# Exploring a minibinder against a putative adenylyl-sulfate kinase

The target was a putative bacterial adenylyl-sulfate kinase.

Target sequence: MVIWIIGLSGAGKTTLADAVVATARSGGAAVVLVDGDVIRETFGNDLGHSLEDRRRNAERIMRLCRWLDSQGVHVVCAILSLFPEHRKWMRENVKAYHEVYIDAPLHQLQARDVKGLYARYATGQTQQVAGLDLEFPEPEFPDTLIRNDGSETGLLDHATPLARLLMPA

Starting binder: SRILSDEEKEELLEMIKMMIPIVKDEYKKYGGKSEEARRELESRIREFKEEAKNVKNLSAEEFQKLFREFYAKFVKLVAENQ

Co-folded model of the target and the binder:
């Protein structure tokens, strides 16, 4: 199974993904955390931050997730997911797909700015930031919708139900 | 077992390349308190890279087995150092 956790930068994707993976592993599940930021930072010198480079990076992640799933390894993927056609492809090409959307208000993301991304945008050090100068296509029918209004406790309450999807019945 | 085509082999090597930063990031989060655990992980990554480079006639089943053994050791190492 692939759990696809999507949202804007700083929405809590990695925080939730870490908790889901930790919980599932303590329940005996074979699961891998695929963090889109880790993959992007590793290959950032190979790829720029253009929309086309983001598409190529996302396609690498999609192939990895499908491959792991085909090997009987579950995947929790934390990814911005700018391309709705990639979500459709994932749903069609893995054994089971569970889409999680973390909906966090942009003004709260800018105030928290835990990765410094929004500050770098404000000073011109970076461009094409989703939710600012780059449109983020919201999913129409996520399997789990999480409204993250700044409460980390409310976000992490979803970790156990999601982890149960990865554990044997 | 069938022999992997050159294209299949290149795709699998790209998957290995992506797994390395994933494994390192998870080690930092879950296992980074033990210098011995870190050295063990780095040694396993190096061994996996060398095994993957040196295989000219790798079957899909042989690769899957090598990957599962590598990942199982990584998960065990992380769990032991939490």
């Amino acid at each position: 199974m692939v759990i696809w956790i999507i949202g804007l930068s700083g929405a809590g994707k990695t925080t939730l993904a870490d908790a889901v993976v930790a919980t599932a592993r303590s329940g005996g599940a074979a699961v891998v955390l695929v963090d889109g930021d880790v993959i992007r930072e590793t290959f950032g010198n190979d790829l720029g931050h253009s929309l086309e480079d983001r598409r190529r990076n996302a396609e690498r992640i999609m192939r990895l997730c499908r491959w792991l799933d085909s090997q009987g390894v579950h995947v929790v993927c934390a990814i911005l997911s700018l391309f709705p056609e990639h979500r459709k492809w994932m749903r069609e090409n893995v054994k089971a797909y569970h889409e999680v959307y973390i909906d966090a208000p942009l003004h709260q993301l800018q105030a928290r700015d835990v990765k410094g991304l929004y500050a770098r945008y404000a000073t011109g050090q970076t461009q094409q930031v989703a939710g600012l100068d780059l449109e983020f296509p919201e999913p129409e029918f996520p399997d789990t919708l999480i409204r993250n209004d700044g409460s980390e406790t409310g976000l992490l309450d979803h970790a156990t139900p999601l982890a149960r999807l990865l554990m044997p019945a | 077992s069938r022999i992997l085509s050159d294209e299949e082999k290149e795709e699998l090597l790209e998957m290995i390349k992506m797994m390395i930063p994933i494994v390192k990031d998870e080690y930092k989060k879950y296992g980074g308190k033990s210098e011995e655990a870190r050295r063990e992980l780095e040694s396993r990554i190096r061994e996996f890279k060398e095994e993957a480079k040196n295989v000219k006639n790798l079957s899909a089943e042989e690769f899957q087995k090598l990957f599962r053994e590598f990942y199982a050791k990584f998960v065990k190492l992380v769990a032991e150092n939490q």

All structures and binding effects described here came from computation rather than experiment.

## Round 1: E11→A

Binder E11, in helix 1, only grazed target R63 and R66. With alanine, predicted binding was weaker. The variant had no reliable bound model, and such marginal contacts hardly explained the loss.

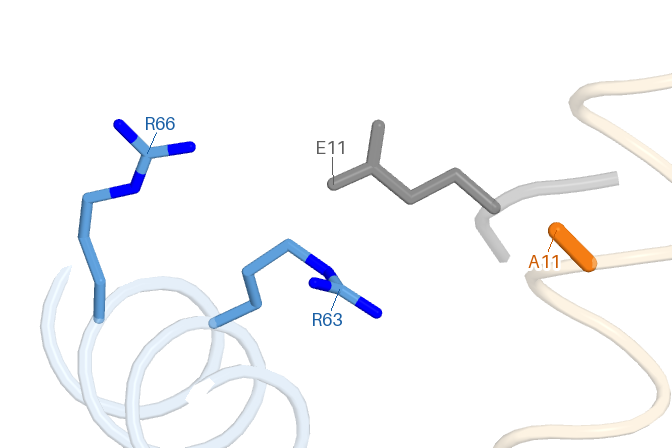
E11→A overlaid on the incumbent's pose near R63 and R66, with the old side chain gray, the new one orange and target residues blue. Throughout, dashed lines are the polar contacts of just the one model drawn; some don't hold up in repeat predictions, and the text doesn't count them.

## Round 2: M18→R

Binder M18, in helix 1, nestled against target I39, F43, R60 and L64. Arginine was predicted to be damaging, and the binder could not be placed with confidence. A positive charge probably suited neither the hydrophobic patch nor nearby R60.

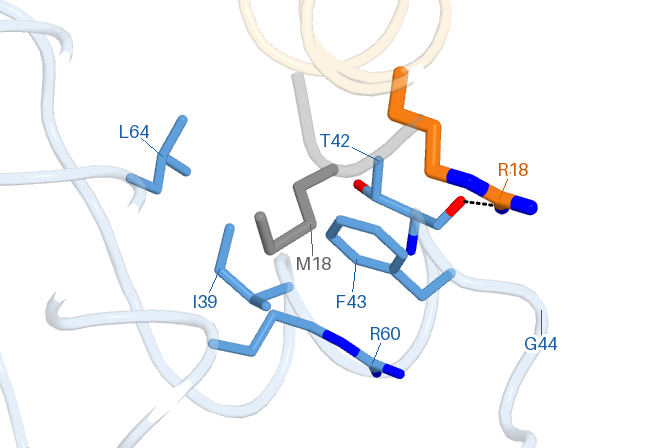
M18→R among target I39, F43, R60 and L64.

## Round 3: I22→Y

One turn along, binder I22 rested on target I39. Tyrosine weakened predicted binding and left the docking uncertain. Its ring may have been too bulky for the space.

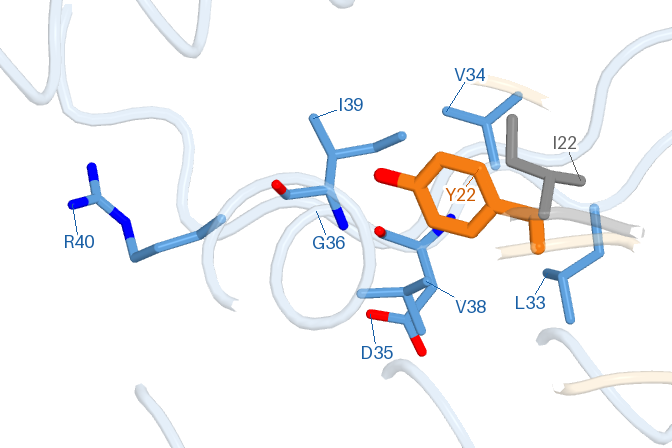
I22→Y overlaid on the incumbent's pose near target V34, V38 and I39.

## Round 4: E14→R + E26→Y

In helix 1, binder E14 formed a salt bridge with target R60, while binder E26 paired with target R25 and hydrogen-bonded to the target's L33 backbone. Predicted binding was weaker, with no dependable pose. Arginine facing R60 may have been repulsive, but neither replacement was tested alone.

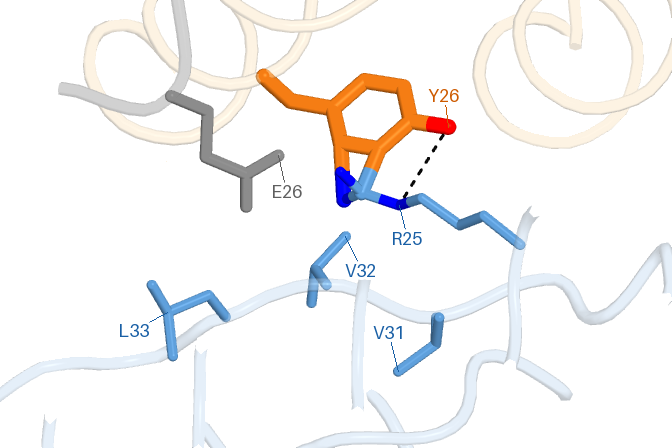
E26→Y beside target R25, V32 and L33.

## Round 5: F74→Y + V78→M

Binder F74 and V78, in helix 3, had no consistent target contacts. The pair of replacements was predicted to be advantageous, and this design became the incumbent. Both new side chains brushed target R25, too lightly to explain the gain or show which mattered.

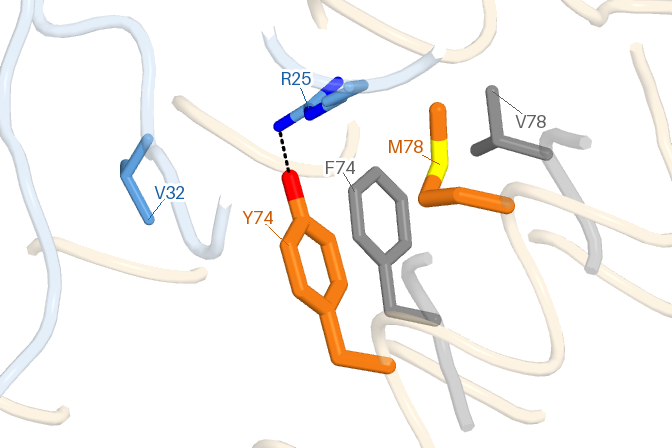
F74→Y + V78→M near target R25 and V32.

## Round 6: E26→L + Y71→F

Binder E26 paired with target R25, and binder Y71, in helix 3, lay against target A30 and V73. Predicted binding was far weaker, and no convincing complex emerged. Both replacements removed polar groups, and either loss could have been responsible.

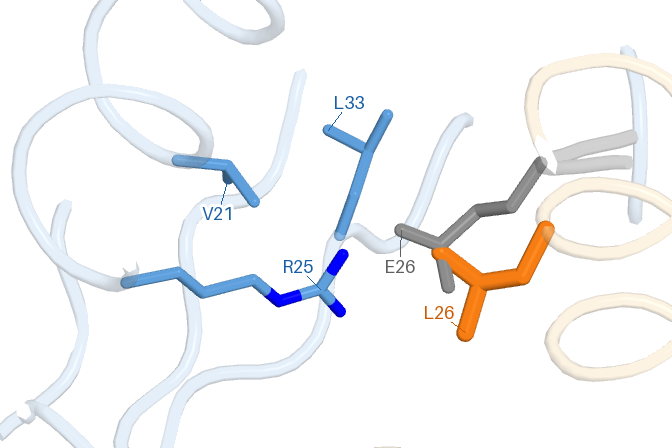
E26→L overlaid on the incumbent's pose near target V21, R25 and L33.

## Round 7: P21→A

Binder P21, in helix 1, touched target T42 and F43. Alanine was predicted to be tolerated, with binding about unchanged, so the incumbent kept proline. A21 still met T42, while binder E14 gained contact with target F43 and binder K17 with target T42, perhaps compensating for the missing ring.

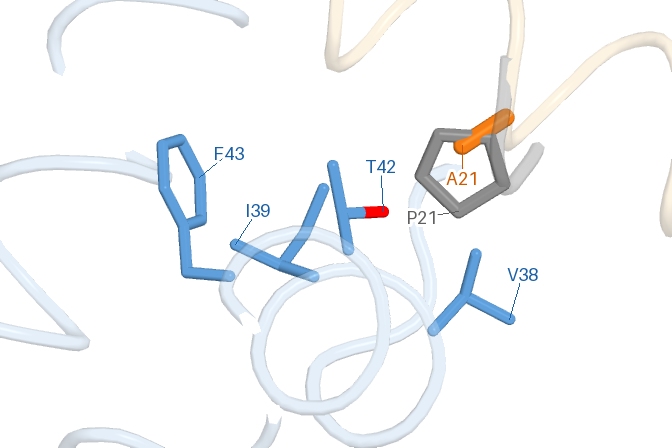
P21→A beside target T42 and F43.

## Round 8: M15→Y

Binder M15, in helix 1, sat against target R63, L64 and W67. Predicted binding was stronger with tyrosine, which was carried forward. Y15 touched the same residues, although binder Y30 lost a hydrogen bond to target D18. The broad, rigid ring plausibly covered the tryptophan and arginine better than flexible methionine.

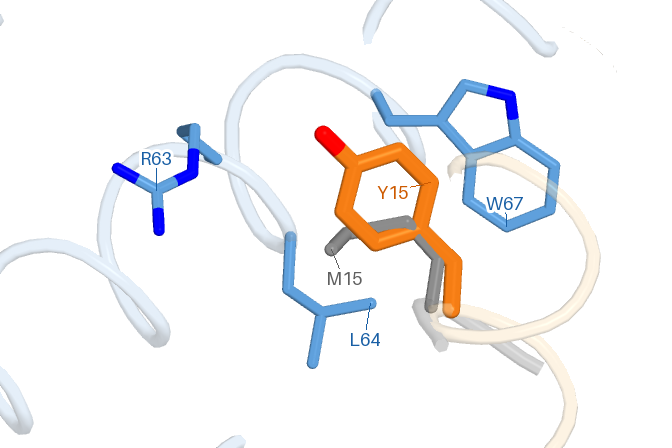
M15→Y against target R63, L64 and W67.

## Round 9: I22→V + F63→L

Binder I22 contacted target V32 and I39, and binder F63, in helix 3, contacted target W67. Together, the replacements were predicted to be damaging. V22 only skimmed the target and L63 had no steady partner. Shrinking these side chains probably loosened the packing, despite new contacts from binder E26 and Y30.

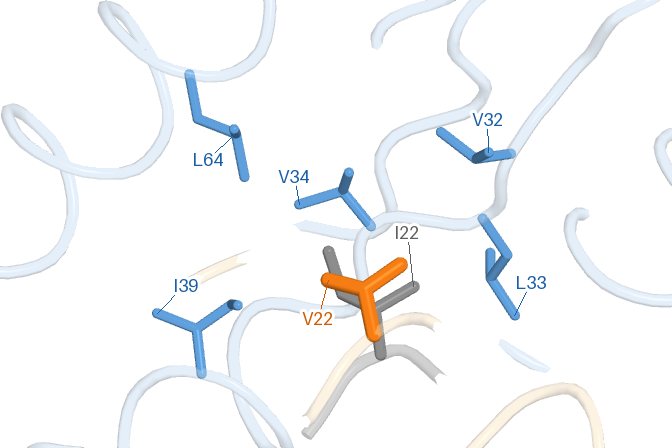
I22→V near target V32, L33 and I39.

## Round 10: E26→R + F63→M

Binder E26 had its salt bridge to target R25, and binder F63 leaned on target W67. Predicted binding became much weaker, with no trustworthy pose. Repulsion from R25, loss of aromatic packing, or both could have contributed.

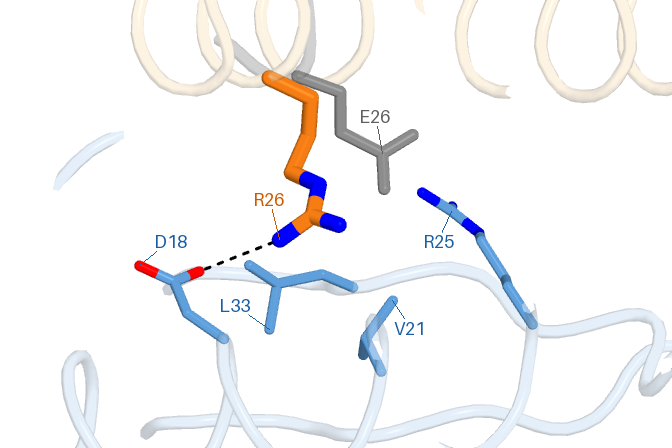
E26→R near target D18, V21, R25 and L33.

## Round 11: Y15→L

Binder Y15 covered target R63, L64 and W67. Leucine was predicted to be severely damaging, and the bound arrangement was unresolved. Hydrophobicity alone seemed insufficient: branched leucine may have lacked the reach of tyrosine or methionine.

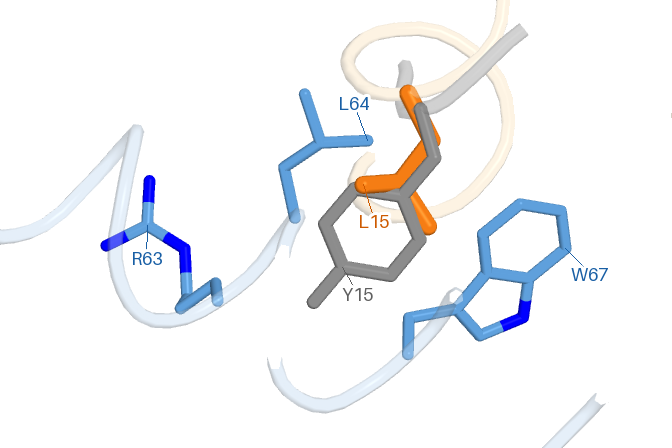
Y15→L beside target R63, L64 and W67.

## Round 12: Y15→M + E26→Y

Binder Y15 lay across target R63, L64 and W67, while binder E26 paired with target R25. The combination gave weaker predicted binding. M15 retained only W67, Y26 rested on R25 without a salt bridge, and other contacts shifted. The result fitted the preference for tyrosine in round 8, though Y26's share remained unknown.

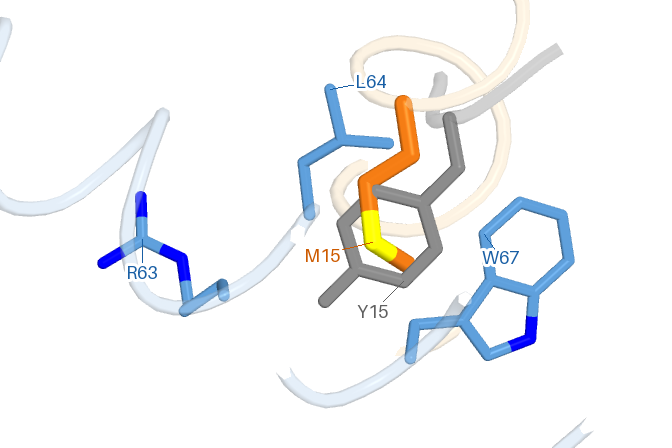
Y15→M beside target R63, L64 and W67.

## Round 13: E26→V

Binder E26, the partner of target R25, was replaced alone. Valine left predicted binding far weaker and gave no credible pose. Its side chain cannot hydrogen-bond and fits helices relatively poorly, either of which may have mattered.

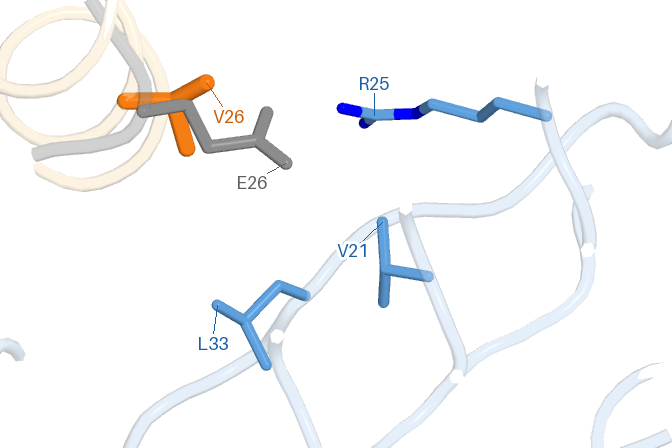
E26→V overlaid on the incumbent's pose near target V21, R25 and L33.

## Round 14: E26→W

Tryptophan took the place of binder E26, which bridged to target R25. This was predicted to be highly damaging, and the new contacts could not be established. With small valine also disfavored, nonpolar character seemed a likelier problem than size alone.

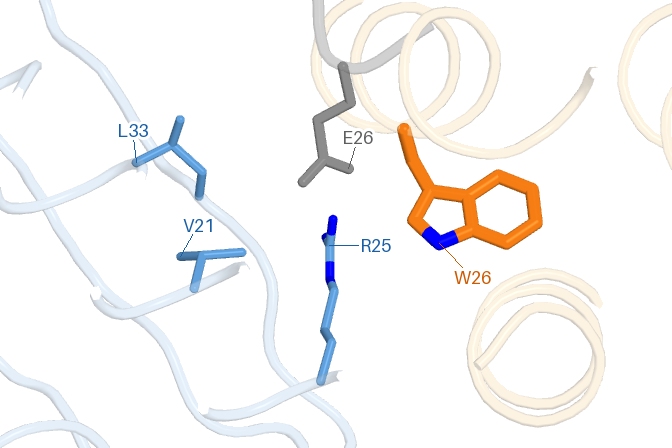
E26→W near target V21, R25 and L33.

## Round 15: L12→D + F67→Y

Binder L12, in helix 1, touched target W67, and binder F67, in helix 3, touched target W67, L68, Q71 and V73. Predicted binding was weaker than the incumbent's. D12 added a hydrogen bond to W67, but Y67 lost L68 and V73, and binder Y71 lost target A30. Extra polarity probably suited this largely hydrophobic patch poorly, though the replacements were not separated.

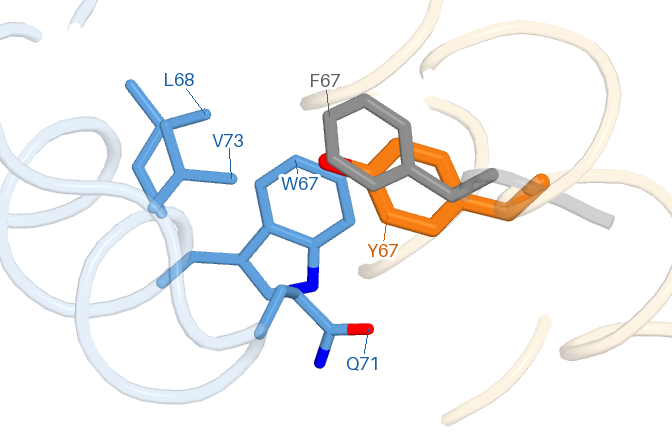
F67→Y among target W67, L68, Q71 and V73.

## Round 16: E26→N

Binder E26, still paired with target R25, became asparagine. Predicted binding was far stronger, and the variant became the incumbent. N26 settled against target V32 and L33 and hydrogen-bonded to the L33 backbone. Elsewhere, binder M19 traded target V32 for L64, and binder K29 lost its salt bridge to target D18.

The E26 salt bridge was therefore dispensable in the model. A short amide, able to donate and accept hydrogen bonds, probably matched the exposed backbone better than glutamate or the nonpolar and bulky alternatives.

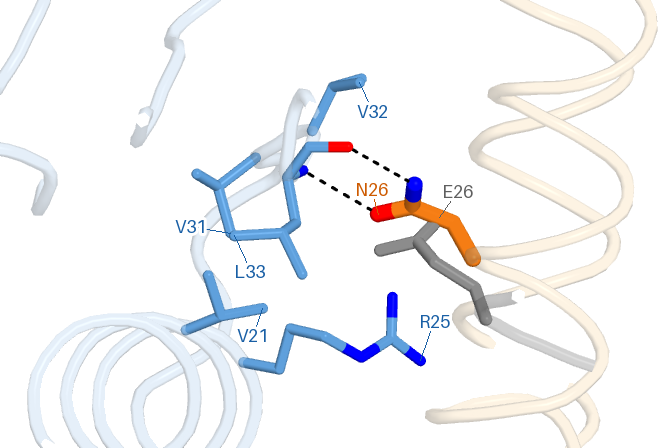
E26→N beside target R25, V32 and L33.

## The resulting design

The best design carried M15→Y + E26→N + F74→Y + V78→M. Its predicted binding was far stronger than the starting binder's, and its interface was modelled with confidence.

Final binder: SRILSDEEKEELLEYIKMMIPIVKDNYKKYGGKSEEARRELESRIREFKEEAKNVKNLSAEEFQKLFREFYAKYVKLMAENQ

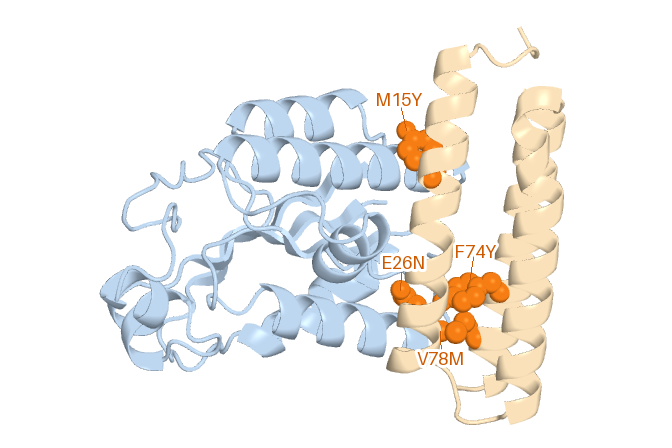
The whole final complex, with the target pale blue, the binder pale orange and side chains differing from the start as orange spheres.

## What this target wants from a binder

The predictions favored broad hydrophobic packing. Binder L12, Y15, F63 and F67 surrounded target W67, with tyrosine preferred at position 15 over methionine and especially leucine. Binder M18 and I22 covered the patch around target I39, where arginine at 18 and tyrosine at 22 were disfavored. Binder position 21 tolerated alanine.

At binder position 26, the predictions favored a short, neutral, polar side chain reaching the target's L33 backbone. Binder Y74 and M78 were favored as a pair near target R25, for unclear reasons.

The models argued against valine or tryptophan at binder position 26. Less directly, because they appeared only in combinations, they also argued against leucine, arginine or tyrosine there, and against smaller or more polar side chains around target W67.